# Mutating a nanobody against a YdhG-like protein

The target is a bacterial YdhG-like domain-containing protein: MKNAPVSTIDQYIRQAPREVQAKLKEMRAIIKSALPPETTEKISYQMPTFFLRGNLVHFAAFKNHIGFYPTPTGVSAFEKELEKYETSKGAIQFPFGKPLPAALIKRIVKYRASENLNKK

The starting nanobody, numbered sequentially along its chain, is: QVQLVESGGGLVQAGGSLRLSCAASGSTSNILFMGWYRQAPGKQRDFLAVITFDGNTNYADSVKGRFTISRDNAKNTAYLQMNSLKVEDTAVYYCAALLDMDSDDDYWGQGTQVTVSS

All structures here are computed, and every effect on binding is inferred from those models rather than measured.

## CDR2 beside target Lys89 and Tyr69

Round 1 introduces F53R in CDR2, where the nanobody's Phe53 rests against target Lys89. The mutation is predicted to strengthen binding. Arg53 still lies along the lysine and adds a hydrogen bond to its backbone, which a phenyl ring cannot offer. That bond seems to outweigh the cost of bringing two positive charges together, and F53R joins the parent sequence, the best design so far and the basis for the next mutation.

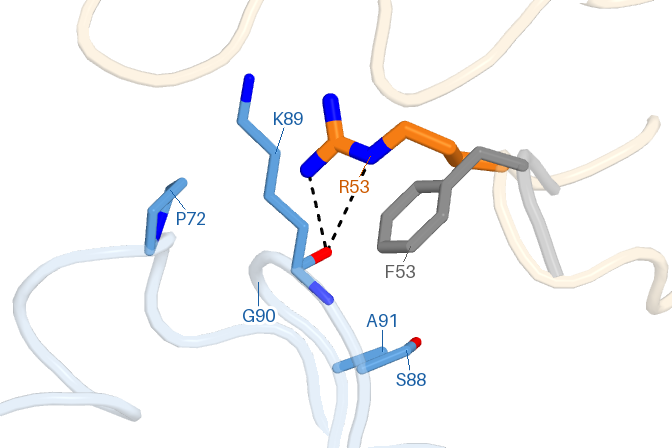
F53R near target Ser88, Lys89 and Gly90, with the old side chain gray, the new one orange and target residues blue. Only one of the repeated predictions is pictured each time, with dashes for its possible hydrogen bonds; a bond that most other predictions lack is treated as absent in the text.

Round 2 tests T52N at the neighboring position, where Thr52 sits against target Tyr69. Computed binding goes down sharply, and the complex cannot be modelled reliably. Threonine's compact, branched shape may suit the aromatic ring better than a more polar amide does. Thr52 stays.

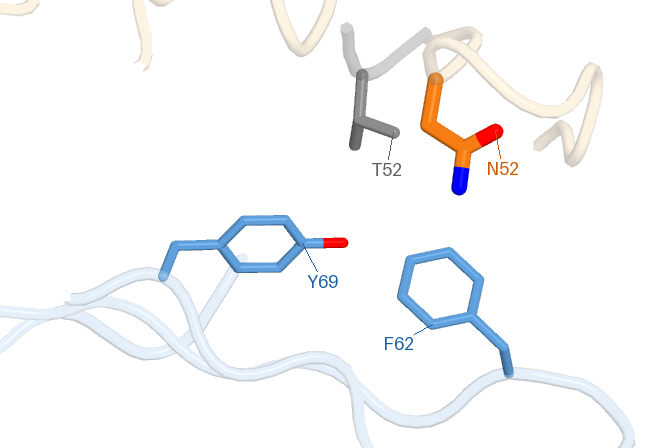
T52N with target Phe62 and Tyr69.

## CDR3 near target Pro72

In round 3, M101Q replaces a CDR3 methionine that only grazes target Lys119. The variant is predicted to bind more tightly. Gln101 has no consistent partner on the target in this model, so contacts do not explain the gain, although a polar residue may be better suited to a loosely engaged loop position. M101Q is carried forward.

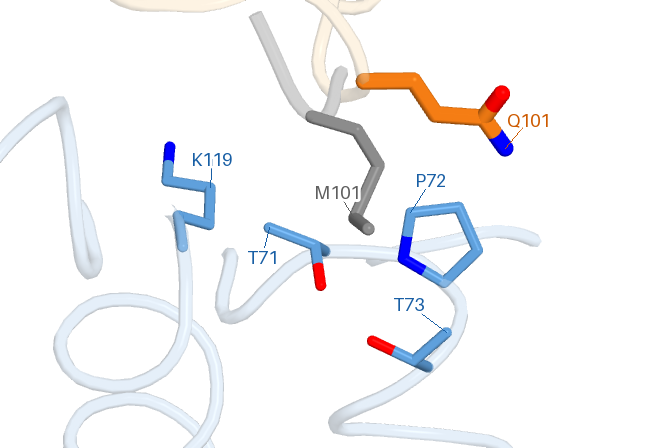
M101Q with target Thr71, Pro72, Thr73 and Lys119.

Round 4 makes D100P, changing an aspartate that leans on target Pro72. This is predicted to weaken binding. Pro100 touches target Thr71 as well as Pro72, and new contacts appear elsewhere, but the nanobody's Arg53 loses its hydrogen bond to target Lys89. Removing the charge or stiffening the loop may disturb how the neighboring loops sit. The parent sequence keeps Asp100.

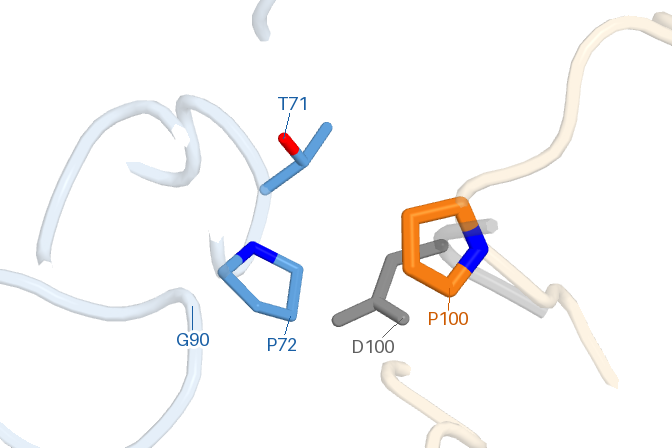
D100P with target Thr71, Pro72 and Gly90.

## Around target Tyr45

Round 5 combines A96I and L98Q in CDR3. Both original residues lie against target Tyr45, and Leu98 also hydrogen-bonds to it through the nanobody's backbone. The pair is predicted to weaken binding greatly. Both new side chains still reach Tyr45, but the backbone bond is gone, as is the contact from the nanobody's Tyr37. The fit around the target ring is probably distorted, though neither mutation can be blamed individually. Both are dropped.

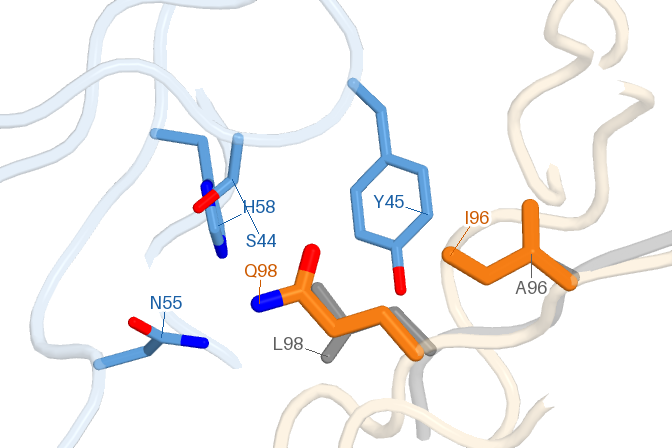
A96I and L98Q with target Ser44, Tyr45, Asn55 and His58.

Round 6 tries F33Y in CDR1, where Phe33 nestles among target Tyr45, Met47, His58 and Tyr69. The variant is predicted to bind far more weakly, with no dependable placement on the target. Tyrosine adds only a hydroxyl, so the site may lack either room or a hydrogen-bonding partner for it. Phe33 is retained.

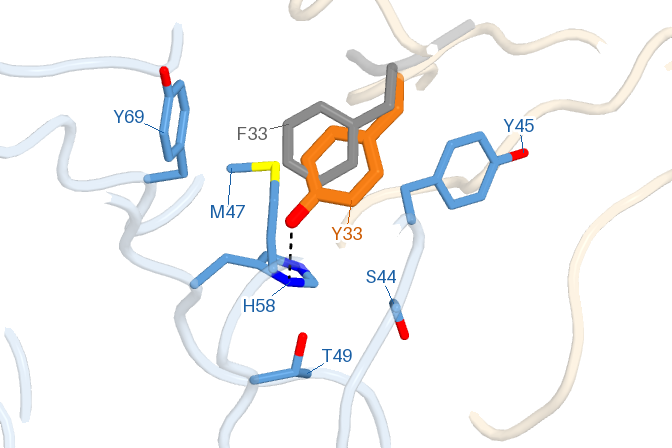
F33Y among target Tyr45, Met47, His58 and Tyr69.

The mutation in round 7 is D106Y, at a CDR3 aspartate that contacts target Tyr45. Computed binding falls steeply, and no trustworthy arrangement of the complex emerges. A bulky ring might crowd the residues already surrounding Tyr45, or the carboxylate itself may matter. The parent sequence is unchanged.

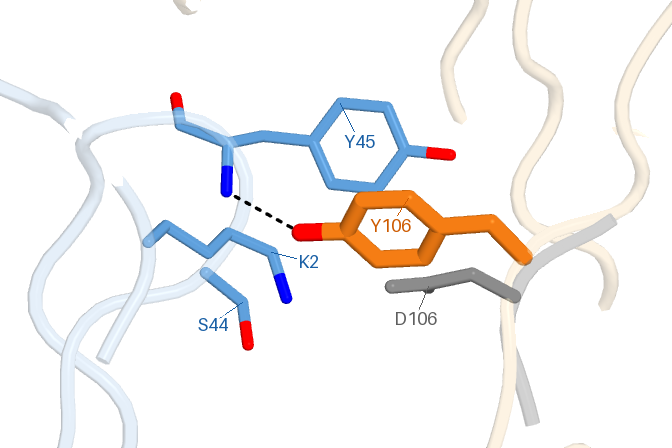
D106Y with target Lys2, Ser44 and Tyr45.

## Contacts with target Tyr69, Pro72 and Tyr45

Round 8 returns to T52N, now with Gln101 in the parent sequence and Thr52 still against target Tyr69. Again the mutation is predicted to weaken binding severely, leaving the docking uncertain. The repeat supports a local preference for threonine, which is kept.

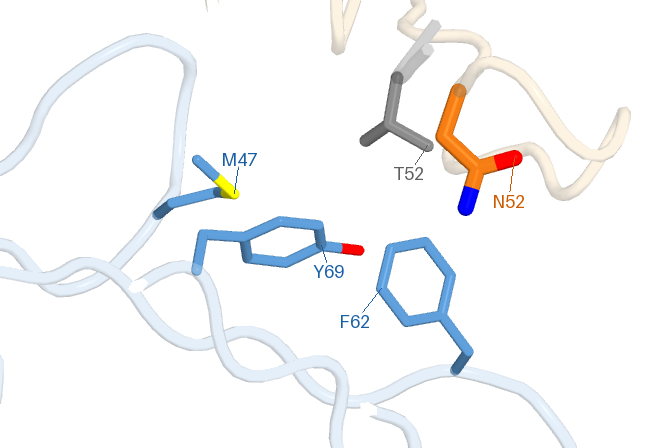
T52N with target Met47, Phe62 and Tyr69.

Round 9 puts isoleucine in place of the aspartate beside target Pro72, giving D100I. Computed binding goes down. Ile100 touches target Pro72 and Lys89, while the nanobody's Ser29 and Arg53 both lose their hydrogen bonds to that lysine. Proline and isoleucine each remove a negative charge and each cost the Arg53 bond, so Asp100 may help stabilize this positively charged corner. It remains in place.

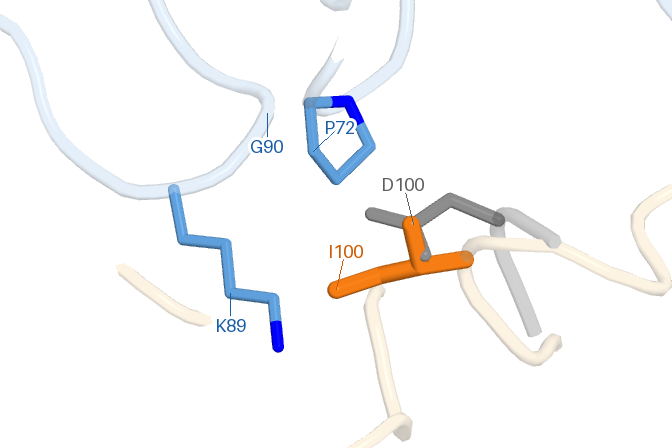
D100I with target Pro72, Lys89 and Gly90.

Round 10 tests F33L, exchanging the ring that touches target Tyr45, Met47, His58 and Tyr69 for a smaller aliphatic group. The variant is predicted to bind much more weakly, and its position on the target is unresolved. Taken with F33Y, this suggests that the site needs phenylalanine's particular shape, and that being aromatic or hydrophobic is not enough. The mutation is discarded.

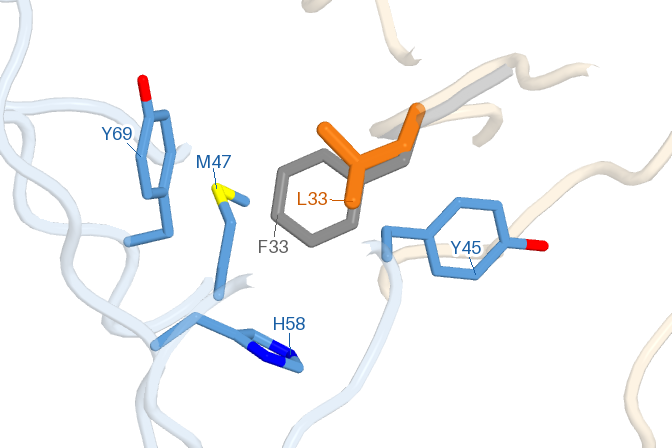
F33L, laid onto the earlier design's pose, with target Tyr45, Met47, His58 and Tyr69.

In round 11, L98V shortens the leucine that meets target Tyr45 through both side chain and backbone. Computed binding drops heavily. Val98 still touches the tyrosine, but the backbone hydrogen bond disappears, as it did with glutamine in round 5. The side chain here probably matters partly for how it positions the main chain. Leu98 stays.

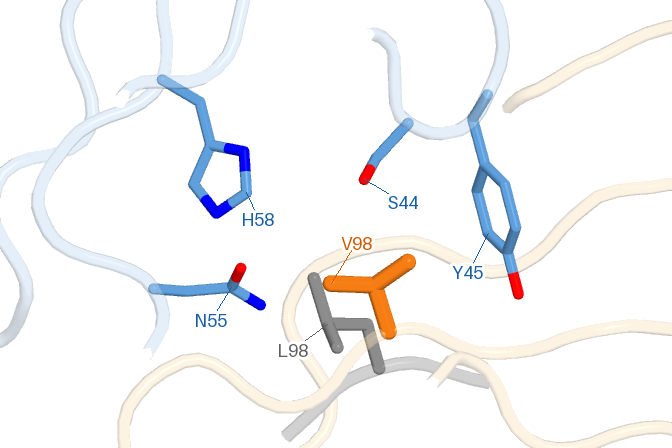
L98V with target Ser44, Tyr45, Asn55 and His58.

## CDR1 and its neighboring loops

Round 12 pairs L32Q with M34V in CDR1. Leu32 rests on target Tyr69, while Met34 only brushes target Tyr45. Together the mutations are predicted to strengthen binding. Gln32 keeps the Tyr69 contact and hydrogen-bonds to the backbone of target Lys89 and Gly90, whereas Val34 remains marginal. The nanobody's Tyr59 also gains a backbone hydrogen bond to target Gln46. Glutamine's ability to both pack and bond is a plausible explanation, but the two mutations are not tested separately. Both enter the parent sequence.

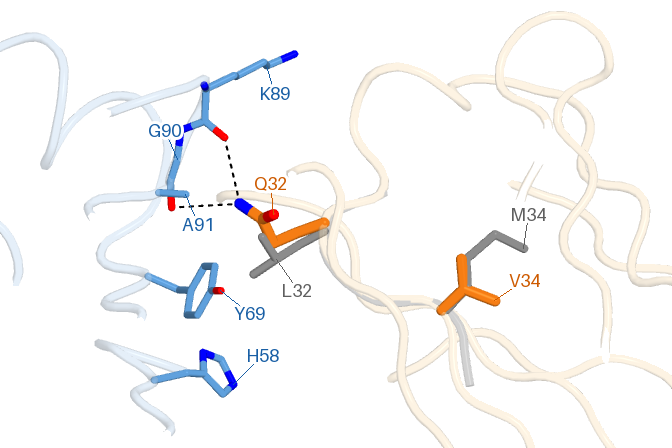
L32Q and M34V with target Tyr69, Lys89, Gly90 and Ala91.

Round 13 lengthens a CDR2 side chain with N58Q, where Asn58 makes only glancing contact with target Ala61 and Phe62. Computed binding is essentially unchanged. Gln58 reaches target Tyr12 and Phe62 and hydrogen-bonds to Tyr12 and the backbone of target Gln46. The cost of immobilizing a longer polar side chain may cancel these additions, and the mutation is not adopted.

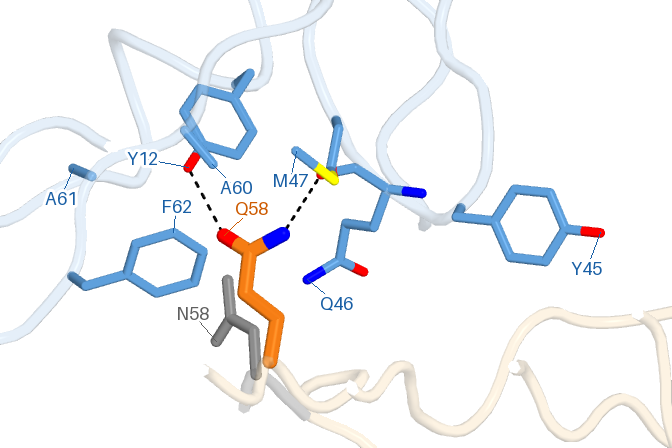
N58Q with target Tyr12, Gln46, Ala61 and Phe62.

Round 14 applies F33L to the updated parent sequence, in which Phe33 still contacts target Tyr45, Met47, His58 and Tyr69. Once more it is predicted to weaken binding drastically, and no reliable complex results. The new residues on either side apparently cannot compensate for the missing ring, so Phe33 is kept.

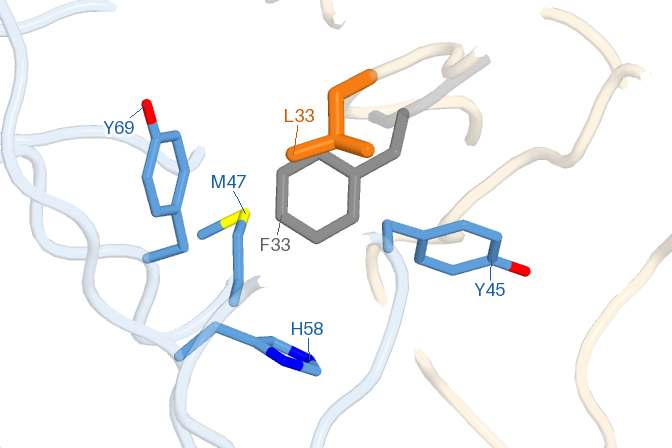
F33L with target Tyr45, Met47, His58 and Tyr69.

Round 15 combines D54E and L98Y. In CDR2, Asp54 skims target Tyr69, Ser88, Ala91 and Gln93, while in CDR3, Leu98 contacts and hydrogen-bonds to target Tyr45. The variant is predicted to bind about as tightly as the parent sequence. Glu54 hydrogen-bonds to target Ser88 and touches Ala91. Tyr98 extends to target Asn55 and His58 and, unlike glutamine or valine, preserves the backbone bond to Tyr45. That may be why it is tolerated, although the two mutations could also offset each other. Neither is carried forward.

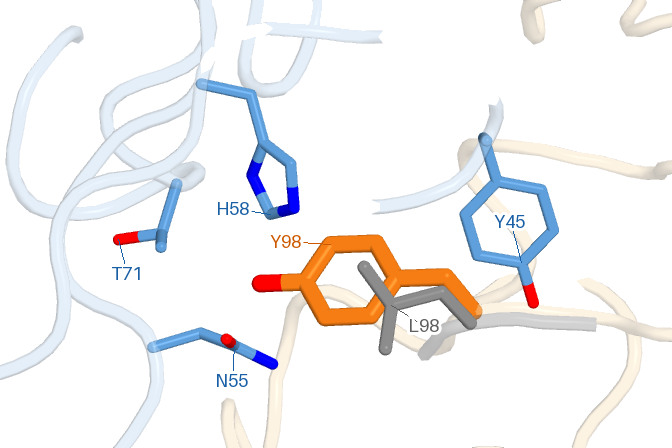
L98Y with target Tyr45, Asn55, His58 and Thr71.

## Contacts with target Asn55, Gln46 and residues 88 to 93

Round 16 makes S103G and D104L in CDR3. Ser103 has a backbone hydrogen bond to target Asn55, and Asp104 lightly touches target Arg53 and Gly54. The pair is predicted to weaken binding. Gly103 hardly meets Asn55, while Leu104 bonds to it through the backbone and lies against target Gly54, Asn116 and Lys119. However, the nanobody shifts: its Ser29 and Asn30 lose their bonds to target Lys89, and its Tyr37 leaves target Tyr45. The new contacts seem to come at the expense of more valuable ones, and both mutations are dropped.

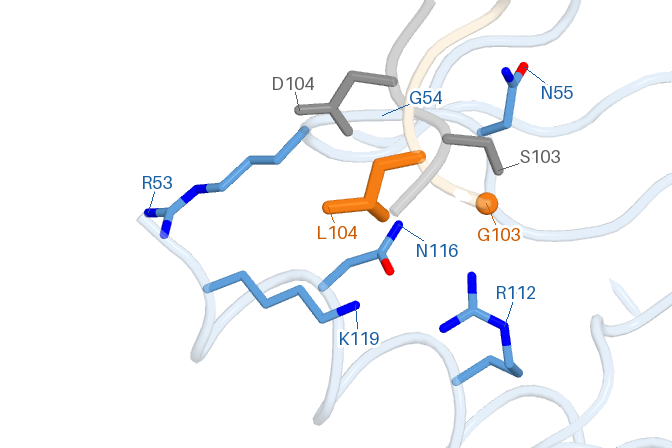
S103G and D104L, with the old binder laid onto the new pose, near target Arg53, Gly54, Asn55 and Lys119.

Round 17 tests Y59H in CDR2, where the backbone of Tyr59 hydrogen-bonds to target Gln46. Computed binding holds steady. His59 retains only a faint contact with Gln46, which suggests that this bond contributes little. The parent sequence keeps Tyr59.

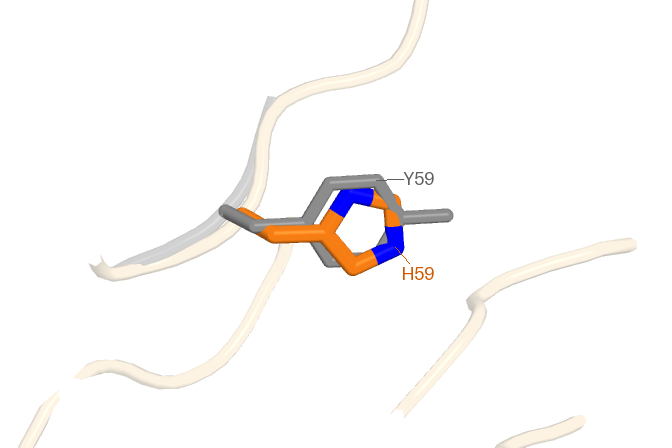
Y59H, with no target residue close enough to be drawn.

In round 18, Q32G removes the CDR1 side chain that lies on target Tyr69 and bonds to the backbone of target Lys89 and Gly90. The variant is predicted to bind far more weakly. Gly32 makes no lasting contact, the nanobody's Ser29 and Asn30 let go of target Lys89, and its Tyr37 separates from target Tyr45. A side chain here appears to steady the loop, something that flexible glycine is poorly suited to do. Gln32 stays.

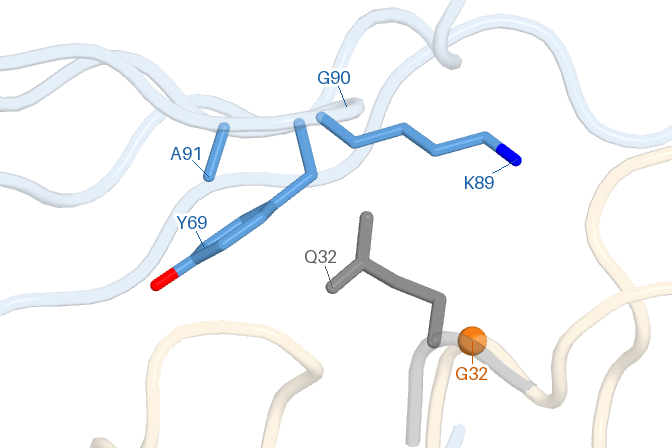
Q32G with target Tyr69, Lys89, Gly90 and Ala91.

Round 19 tries D54S at the CDR2 aspartate loosely associated with target Tyr69, Ser88, Ala91 and Gln93. The mutation is predicted to leave binding much as it is. Ser54 just grazes target Ser88, and the nanobody's Asp61 gains a hydrogen bond to the backbone of target Asn3. Position 54 seems too peripheral for its charge to matter much, and the parent sequence stands.

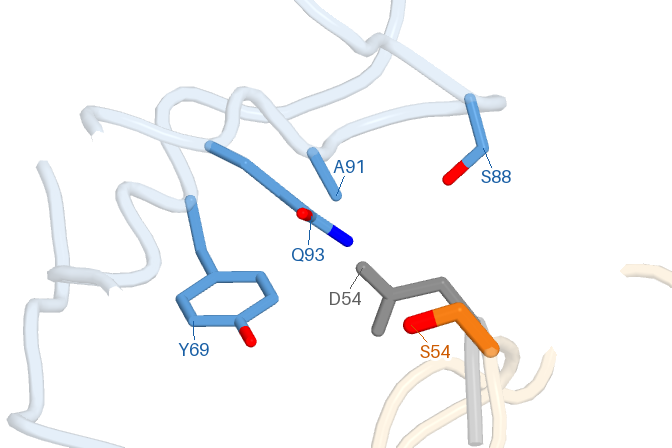
D54S with target Tyr69, Ser88, Ala91 and Gln93.

## The interface as a whole

The best design carries L32Q, M34V, F53R and M101Q: QVQLVESGGGLVQAGGSLRLSCAASGSTSNIQFVGWYRQAPGKQRDFLAVITRDGNTNYADSVKGRFTISRDNAKNTAYLQMNSLKVEDTAVYYCAALLDQDSDDDYWGQGTQVTVSS

It is predicted to bind much more tightly than the starting nanobody, and its interface is modelled with confidence. In this model Gln101 touches target Thr71 and hydrogen-bonds to target Thr73, contacts not evident when it was introduced.

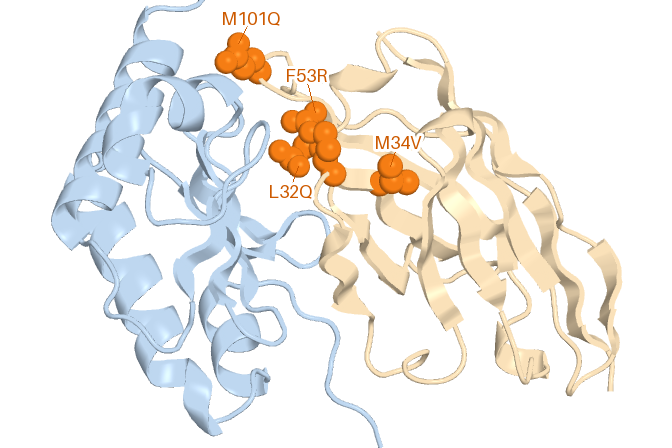
The final complex, with the target pale blue, the nanobody pale orange and the mutated side chains shown as orange spheres.

The predictions favor a close, undisturbed fit around target Tyr45 and Tyr69. On the nanobody, that means phenylalanine at 33, threonine at 52, aspartate at 106, and a residue at 98, such as leucine, that preserves the backbone bond to Tyr45. Nanobody Tyr37, Phe47, Val50, Ala96 and Ala97 complete the contacts with that ring.

Beside this core, the predictions favor long polar side chains that can both pack and hydrogen-bond to the backbone of target Lys89 and Gly90, as the nanobody's Gln32 and Arg53 do. Near target Pro72, they prefer polar Asp100 and Gln101 to the hydrophobic alternatives compared. Nanobody positions 54, 58 and 59 tolerate the changes tried without a predicted gain.

The changes to avoid are even conservative swaps at nanobody positions 33 and 52, glycine at 32, valine at 98, tyrosine at 106, and CDR3 mutations that gain local contacts while breaking the hydrogen bonds to target Lys89.